Design review: a minibinder against a Bacillota PIN domain protein

The chemical problem at this site is one of charge and water. The target, a PIN domain-containing protein from Bacillota, presents a surface rich in acidic side chains, with basic and nonpolar ones scattered among them. Any polar group that a binder covers gives up some of its water, and the interface has to repay that cost.

Target sequence: MIERCLNLIKYLLDTNIIIYNKKGLTPAVEFLAEIEENPEVEIIYSTIVEAELFSYPNLTAEDERQFEDALKTGEIIDVNSKIARKAGELRKISRNIYNKKLKLPDALVAATAMEHAATLITRNENDFNHLLNHGLSLYNPFK

Starting binder, a helical minibinder of 83 residues: MDERLVEILDEFLEELARIAREDPEAGLEFVREGMDVLQAMGFDERQRRFIRAFFRIARQSIKRRGGRVDVAKLRELMRRFLQ

In silico complex, binder last:
Amino acid sequence: MIERCLNLIKYLLDTNIIIYNKKGLTPAVEFLAEIEENPEVEIIYSTIVEAELFSYPNLTAEDERQFEDALKTGEIIDVNSKIARKAGELRKISRNIYNKKLKLPDALVAATAMEHAATLITRNENDFNHLLNHGLSLYNPFK
Amino acid sequence: MDERLVEILDEFLEELARIAREDPEAGLEFVREGMDVLQAMGFDERQRRFIRAFFRIARQSIKRRGGRVDVAKLRELMRRFLQ
Repeated sequence: MIERCLNLIKYLLDTNIIIYNKKGLTPAVEFLAEIEENPEVEIIYSTIVEAELFSYPNLTAEDERQFEDALKTGEIIDVNSKIARKAGELRKISRNIYNKKLKLPDALVAATAMEHAATLITRNENDFNHLLNHGLSLYNPFK
Repeated sequence: MDERLVEILDEFLEELARIAREDPEAGLEFVREGMDVLQAMGFDERQRRFIRAFFRIARQSIKRRGGRVDVAKLRELMRRFLQ
């Protein structure tokens, strides 16, 4: 049997996907509607994504309630030492092999996806594409 | 226990279906309140994962189906969870 016994597909949703869904951009809206109805999908979030959402400028109380509701669709994963060290490795790889400055928040999100065997869902595919050869799974619903 | 969780969710689902049919926004609020209560009850990690999936699907069902909760789908999920 080539299907996994658990039948779970894990997606880590990046901040931009949540924001674009809130703004009504069709690729994000349709992707989230599809996966939210699929019981074989497990959604996870990073505490980095949580921090970015709640630091957005001009947040209203209703905006915060909407972000809270979105985050309840999945488990929020803390940054532990293993994830932090993985992020450091990814930053070294990005700089030394690809001459790219991978920002620490992006590195932490990518490391979380890798450590949890999750596909990172993001609009900013170009910031992560070089990491596909290093174990990152990536999907951009806007492509 | 998984059976206790499913009993709670099944009772919740029956009431949710009635509320959301009358007023979808009241149904969405009932989902939020139910989620908050269940997250506070000290279920284990596997159970919490199921709770999140259950409420995610219930919420989406109300939003996409004009307040008509997909009771059959959610009951099938509960059956699968117990197996």

All structures and outcomes here are computed, not measured, with each effect derived by comparing modelled interfaces. Every round begins from the working design, meaning the best one so far.

Round 1. The mutations are M35H/A72P, in the binder's second and fourth helices. The starting design has no reliable placement on the target, so neither old residue has known contacts. With M35H/A72P in place, the binder is predicted to outbind the start, and the pair is carried forward. The complex now has a defined pose, in which His35 rests against the target's Lys72 and Pro72 makes no lasting contact. Histidine may suit this charged surface better than methionine, or proline may act through the binder's shape, but the two effects cannot be separated.

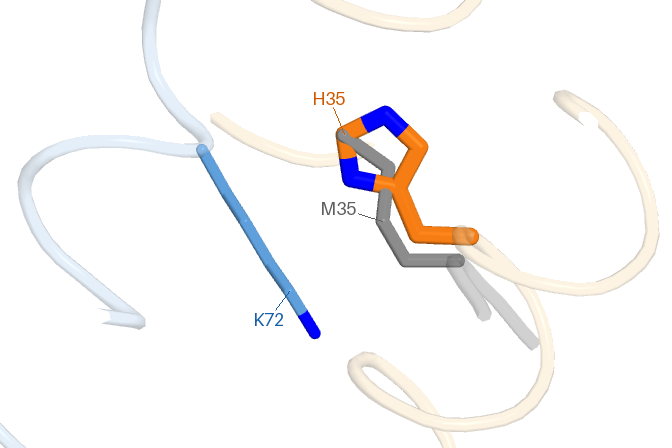
M35H beside the target's Lys72, with the old side chain in gray, the new one in orange and target residues in blue. Each close-up shows one of several predicted models, with close polar atoms joined by dashes; the description keeps to bonds found in a majority of the models.

Round 2. R56K changes an arginine in the binder's third helix that hydrogen-bonds to the backbone of the target's Glu36, Asn38 and Val41 and lies against Glu36, Ile43 and Thr73. Predicted affinity falls sharply, and the variant has no dependable pose. Lysine keeps the positive charge, so charge alone seems insufficient. Arginine's flat guanidinium group can donate hydrogen bonds in several directions, which probably suits the backbone carbonyls where this target helix ends.

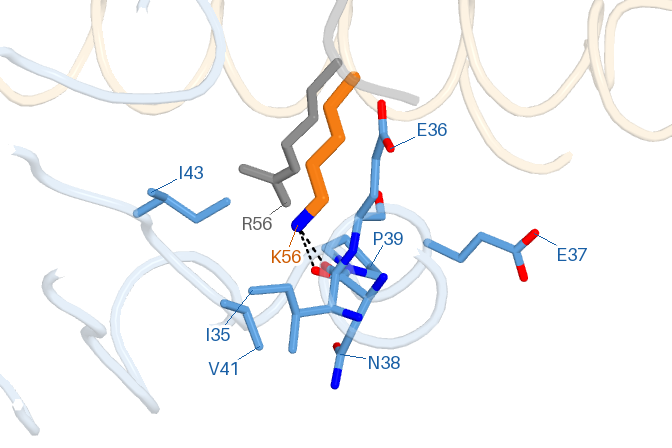
R56K with the target's Ile35 through Pro39, Val41 and Ile43.

Round 3. R56W puts a large aromatic ring in place of the same backbone-bonding arginine. Under this mutation, modelled binding is far worse, and the binder cannot be placed with confidence. Tryptophan offers ample surface but only one side-chain donor, and its bulk is unlikely to make up for the lost hydrogen bonds.

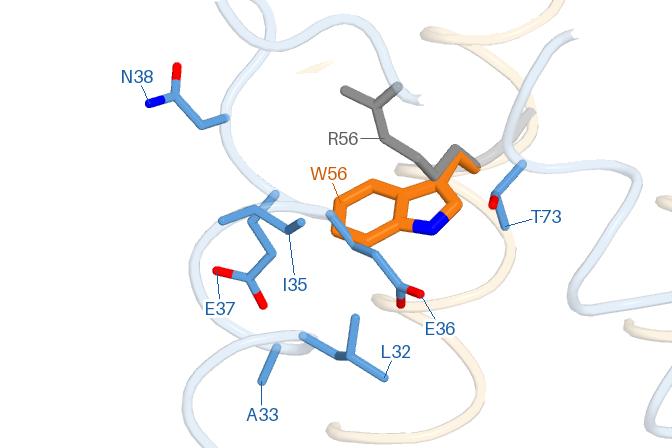
R56W overlaid on the earlier design's pose, near the target's Ile35, Glu36, Asn38 and Thr73.

Round 4. I57N/Q60S alters two residues of the third helix: Ile57, which lies against the target's Glu37 and Pro39, and Gln60, which touches Glu37. The predicted outcome is a decline in binding, with no settled pose. Asparagine is a polar neighbour for a proline ring, and serine has less reach than glutamine. Both also favor helices less than the residues they replace, so either could be responsible.

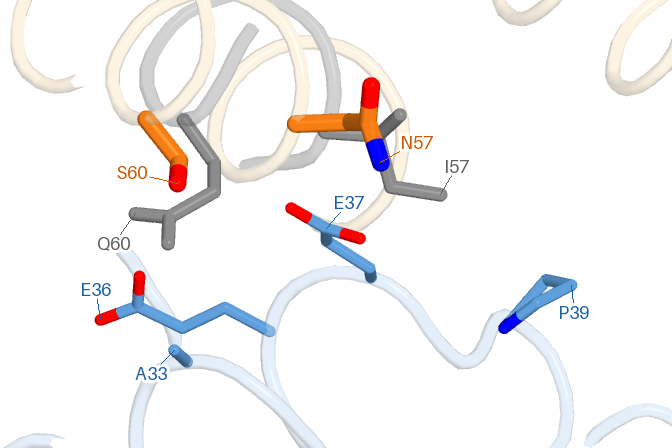
I57N/Q60S facing the target's Ala33, Glu36, Glu37 and Pro39.

Round 5. R52Y/R56L/Q60G/R64Q runs along one face of the third helix. Arg52 sits against the target's Gly74 and Glu75, Arg56 holds its backbone, Gln60 touches Glu37, and Arg64 forms a salt bridge with Glu37. For this binder, the set is predicted to hinder binding severely, and the pose becomes uncertain. Losing Arg56 may be explanation enough, though the set also strips other positive charges from opposite an acidic surface and puts glycine in a helix.

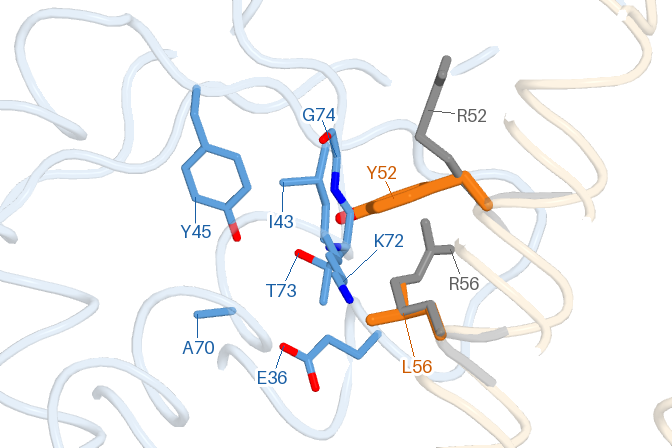
R56L and R52Y overlaid on the earlier design's pose, near the target's Glu36, Ile43, Thr73 and Gly74.

Round 6. R32E reverses a charge in the binder's second helix. Arg32 forms a salt bridge with the target's Asp69, but it also leans on the target's Arg65 and lies close to Lys72, both positive like itself. With R32E in place, the binder is expected to underperform the working design by a wide margin. No convincing pose remains. Although glutamate might have complemented the basic neighbours, the pairing with Asp69 seems to matter more, and an acid would turn that attraction into repulsion.

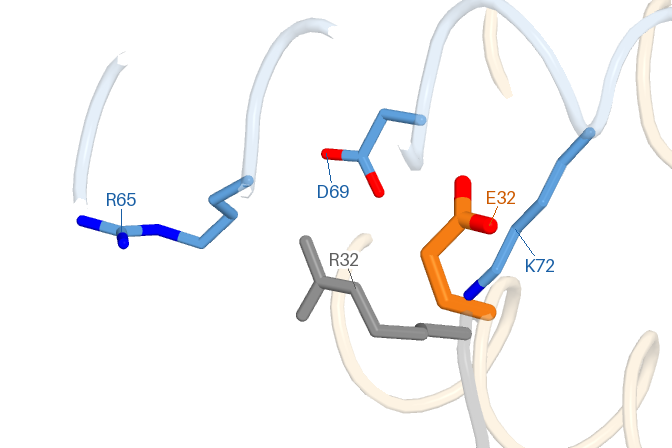
R32E with the target's Arg65, Asp69 and Lys72.

Round 7. R32Y offers a neutral side chain where Arg32 pairs with the target's Asp69, close to Arg65 and Lys72. Affinity is predicted to decrease, though less steeply than with glutamate, and the placement is again unreliable. This order fits the idea that losing the salt bridge is costly and that facing Asp69 with another acid costs more.

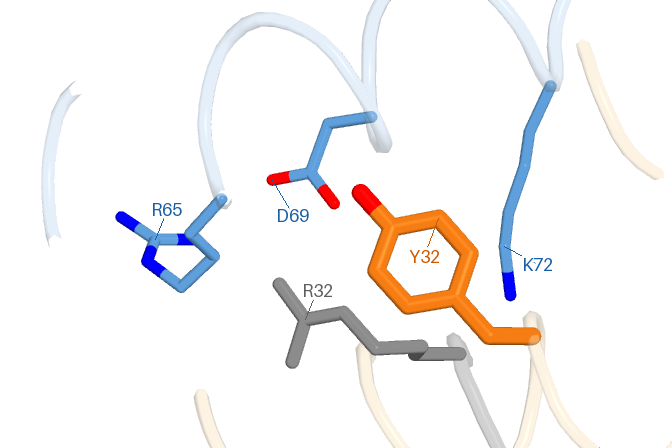
R32Y with the target's Arg65, Asp69 and Lys72.

Round 8. R56I substitutes a branched hydrocarbon for the arginine that bonds to the target's backbone and touches Ile43 and Thr73. Computed binding is much worse, and no clear pose emerges. Isoleucine is short and has no side-chain donor, so it presumably leaves the target's carbonyls without a partner.

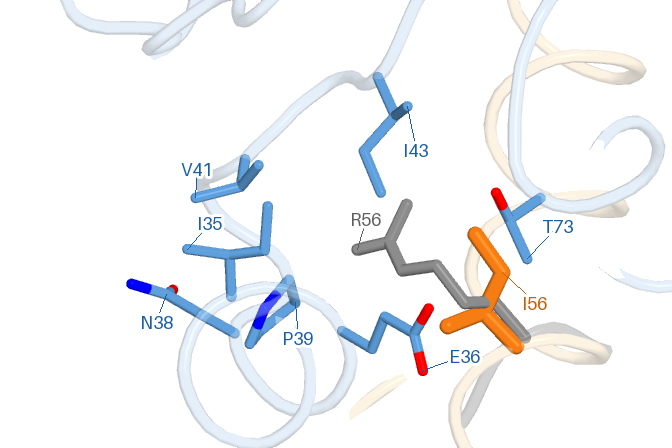
R56I overlaid on the earlier design's pose, near the target's Glu36, Asn38, Val41, Ile43 and Thr73.

Round 9. R56H places a polar ring where Arg56 reaches the backbone of the target's Glu36, Asn38 and Val41. The result is a steep decline in predicted binding, without a trustworthy pose. Histidine can donate hydrogen bonds, but it is shorter and usually neutral. Taken together, the substitutions suggest that this position needs arginine's length, charge and donor geometry all at once.

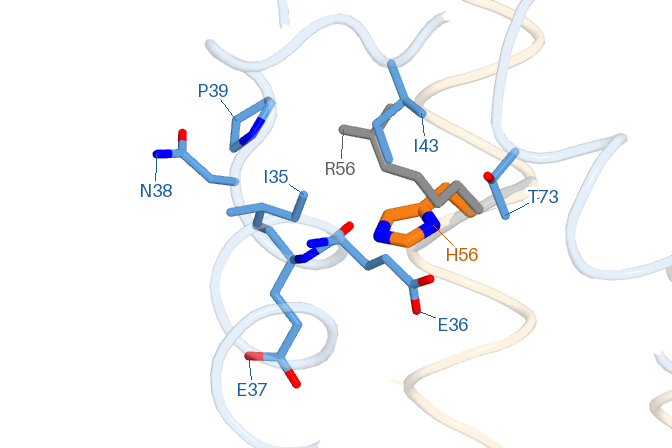
R56H overlaid on the earlier design's pose, near the target's Ile35 through Pro39, Ile43 and Thr73.

Round 10. I57R/R80E replaces Ile57, which covers the target's Glu37 and Pro39, and Arg80, which grazes Glu40 from the binder's fourth helix. The pair is predicted to hinder binding greatly, and the model finds no firm placement. Arginine at 57 might have paired with Glu37, but it may fit the proline poorly, while the new Glu80 would bring an acid toward Glu40. Neither effect is isolated.

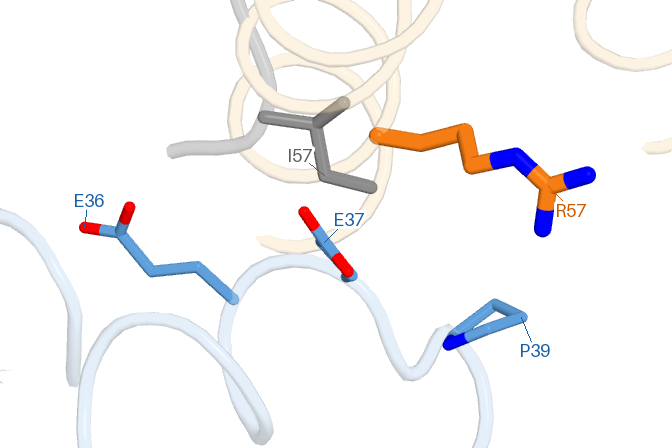
I57R opposite the target's Glu36, Glu37 and Pro39.

Round 11. L77I/R80G changes the fourth helix, where Leu77 rests on the target's Pro39 and Arg80 brushes Glu40. With L77I/R80G in place, the binder is predicted to roughly match the working design, which stays as it is. Ile77 keeps the contact with Pro39, and Gly80 has no steady partner. A similar hydrocarbon evidently serves at 77, and the arginine at 80 looks dispensable.

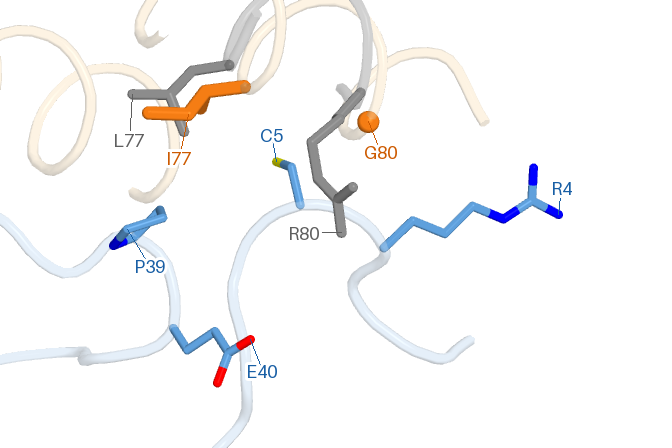
L77I/R80G near the target's Arg4, Cys5, Pro39 and Glu40.

Round 12. R32I/R56K/R59E/R64Y replaces four binder arginines. Arg32 and Arg64 pair with the target's Asp69 and Glu37 respectively, Arg56 bonds to its backbone, and Arg59 skims Asp69. Affinity is expected to drop a long way, and the pose is no longer well defined. R56K alone already produces a large predicted loss, so this round says little about its companions.

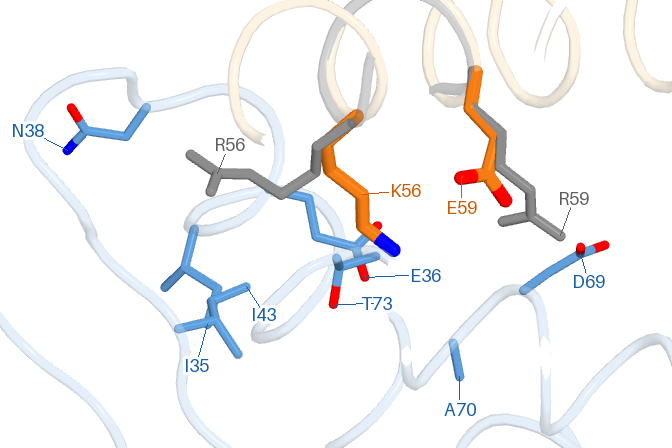
R56K and R59E overlaid on the earlier design's pose, near the target's Glu36, Asn38, Asp69 and Thr73.

Round 13. I57F enlarges the binder side chain lying on the target's Glu37 and Pro39 while keeping it nonpolar. Under I57F, predicted binding is far worse, and no reliable pose is found. Hydrophobicity alone is apparently not enough. The likeliest reading, also consistent with the asparagine and arginine variants, is that this spot needs a compact nonpolar shape.

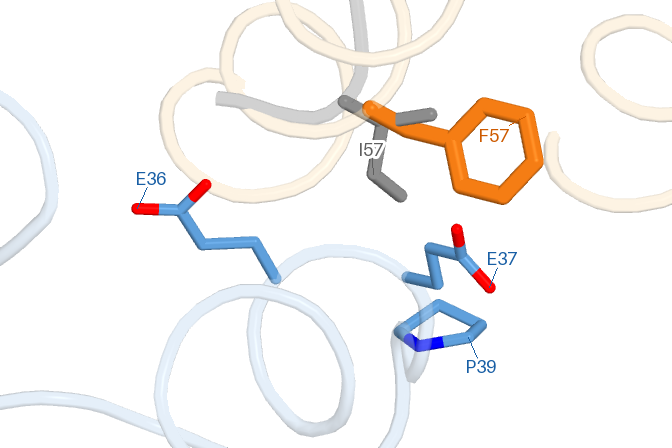
I57F opposite the target's Glu36, Glu37 and Pro39.

Round 14. E25R/R52D/R59Q/Q60F spans the second and third helices. Glu25 has no regular contact, Arg52 lies against the target's Gly74 and Glu75, Arg59 just reaches Asp69, and Gln60 touches Glu37. The modelled outcome is a large decline, with the binder's position left unresolved. An aspartate near Glu75 could be repelled, and phenylalanine at 60 could crowd the target helix, but the cause cannot be assigned.

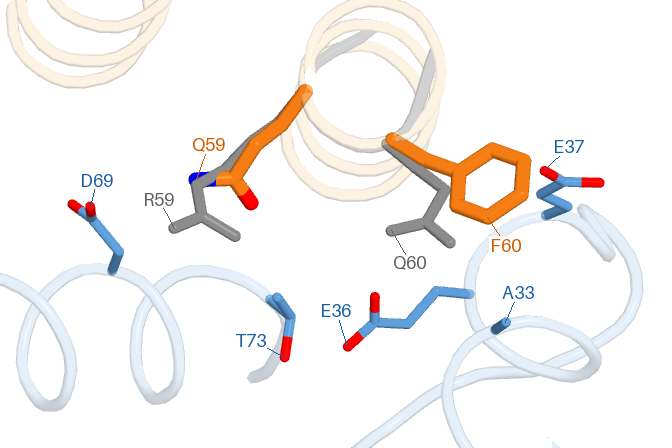
Q60F and R59Q overlaid on the earlier design's pose, near the target's Ala33, Glu36, Glu37, Asp69 and Thr73.

Round 15. R46E reverses the charge of a third-helix residue that has no consistent contact with the target. This mutation is predicted to help binding, and it joins the working design. Glu46 now lies against the target's Arg4, as does the binder's Phe81, while Arg56 loses its contact with Ile43. Swapping a positive charge for a negative one probably lets the target's basic N-terminal segment settle against the binder.

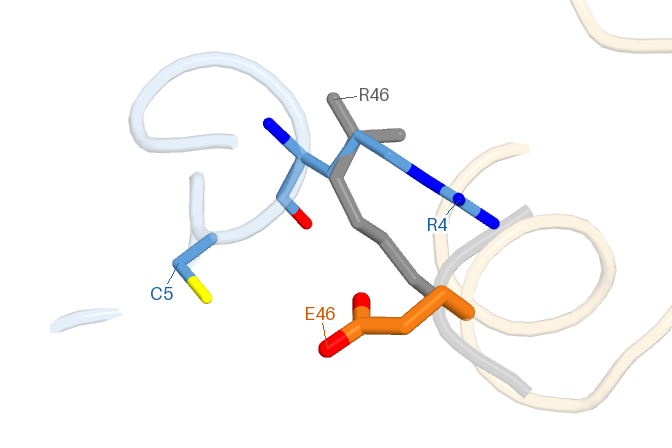
R46E beside the target's Arg4 and Cys5.

Round 16. R32Y/E46D changes the binder's partners for two target residues, Asp69 and Arg4 respectively. With both in place, the binder is predicted to underperform the working design, so neither is kept. Tyr32 hydrogen-bonds to Asp69 and touches Lys72, while Asp46 only grazes Cys5. The binder's Phe81 loses Arg4, although Arg56 regains Ile43 and Lys73 gains a salt bridge to Glu37. Aspartate may be too short to hold Arg4, but R32Y was unfavorable alone and could account for the decline.

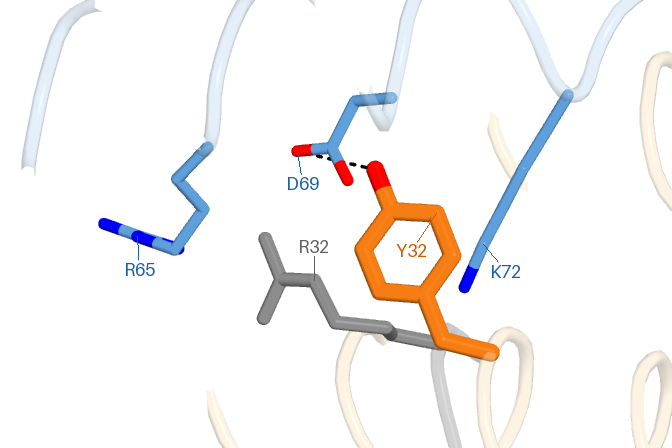
R32Y with the target's Arg65, Asp69 and Lys72.

Round 17. A53K lengthens a small third-helix residue that makes no steady contact. Affinity is predicted to increase, and the mutation is carried forward. Lys53 lies along the target's Pro39, hydrogen-bonds to its backbone and forms a salt bridge with Glu42. Lysine probably suits this spot because its hydrocarbon stem can cover the proline while its charged tip reaches oxygen atoms beyond alanine's range.

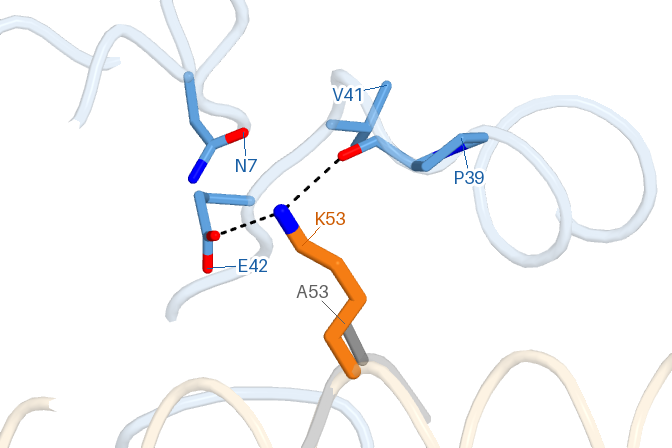
A53K with the target's Asn7, Pro39, Val41 and Glu42.

Round 18. M1S/Q60A/R64Y/K73L changes the binder's first residue, which has no lasting contact, and three at the interface. In the current pose, Gln60 lies against the target's Ala33, Glu36 and Glu37, Arg64 pairs with Glu30 and touches Ala33, and Lys73 hydrogen-bonds to the backbone of Glu37. Under this set, predicted binding is better, and all four mutations are kept. Ser1 stays clear of the target, Ala60 still touches Glu36 and Glu37, and Tyr64 rests on Ala33 while hydrogen-bonding to Glu36. Leu73 joins the cover over Pro39, and the binder's Arg65 gains a salt bridge to Glu37. Closer nonpolar packing may explain the gain, but no single mutation can be credited.

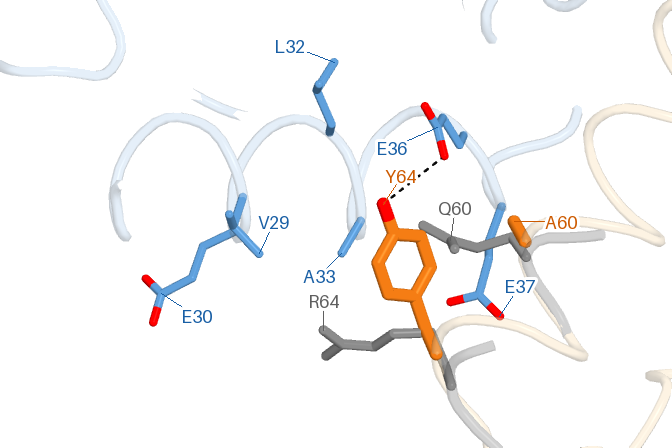
R64Y and Q60A facing the target's Val29, Glu30, Leu32, Ala33, Glu36 and Glu37.

The round 18 design is the best overall. It carries M1S/M35H/R46E/A53K/Q60A/R64Y/A72P/K73L, has a confidently modelled interface, and is predicted to bind far better than the start.

Final binder: SDERLVEILDEFLEELARIAREDPEAGLEFVREGHDVLQAMGFDEEQRRFIRKFFRIARASIKYRGGRVDVPLLRELMRRFLQ

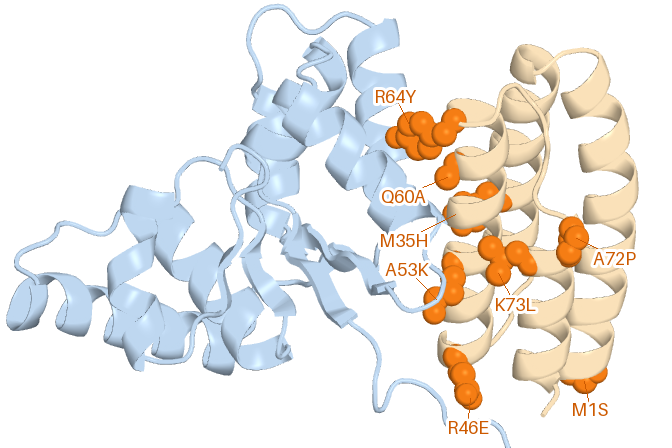
The whole final complex, with the target in pale blue, the binder in pale orange and side chains that differ from the start as orange spheres.

The predictions favor a binder built around the target's stretch from Glu36 to Glu42. Arginine at binder position 56 bonds to the backbone there, and no tested replacement is tolerated. Lysine at 53 reaches Pro39 and Glu42, while compact nonpolar side chains at 57, 73 and 77 cover Pro39, with isoleucine preferred at 57. Alanine at 60 and tyrosine at 64 fit against the adjoining target helix, although their support comes only from a combined change.

Around that centre, the predictions favor charges matched to local partners. The clearest cases are the binder's Arg32 for the target's Asp69, and Glu46 for Arg4, a pair that forms a salt bridge in the final model. That model also pairs the binder's Asp2 with Arg4, Asp36 with Lys72 and Arg65 with Glu37, none of them tested by mutation. The changes to avoid are replacing Arg56 even with lysine, neutralizing or reversing Arg32, and putting a bulky ring at 57; polar residues at 57 also look unpromising, though they appear only alongside other mutations.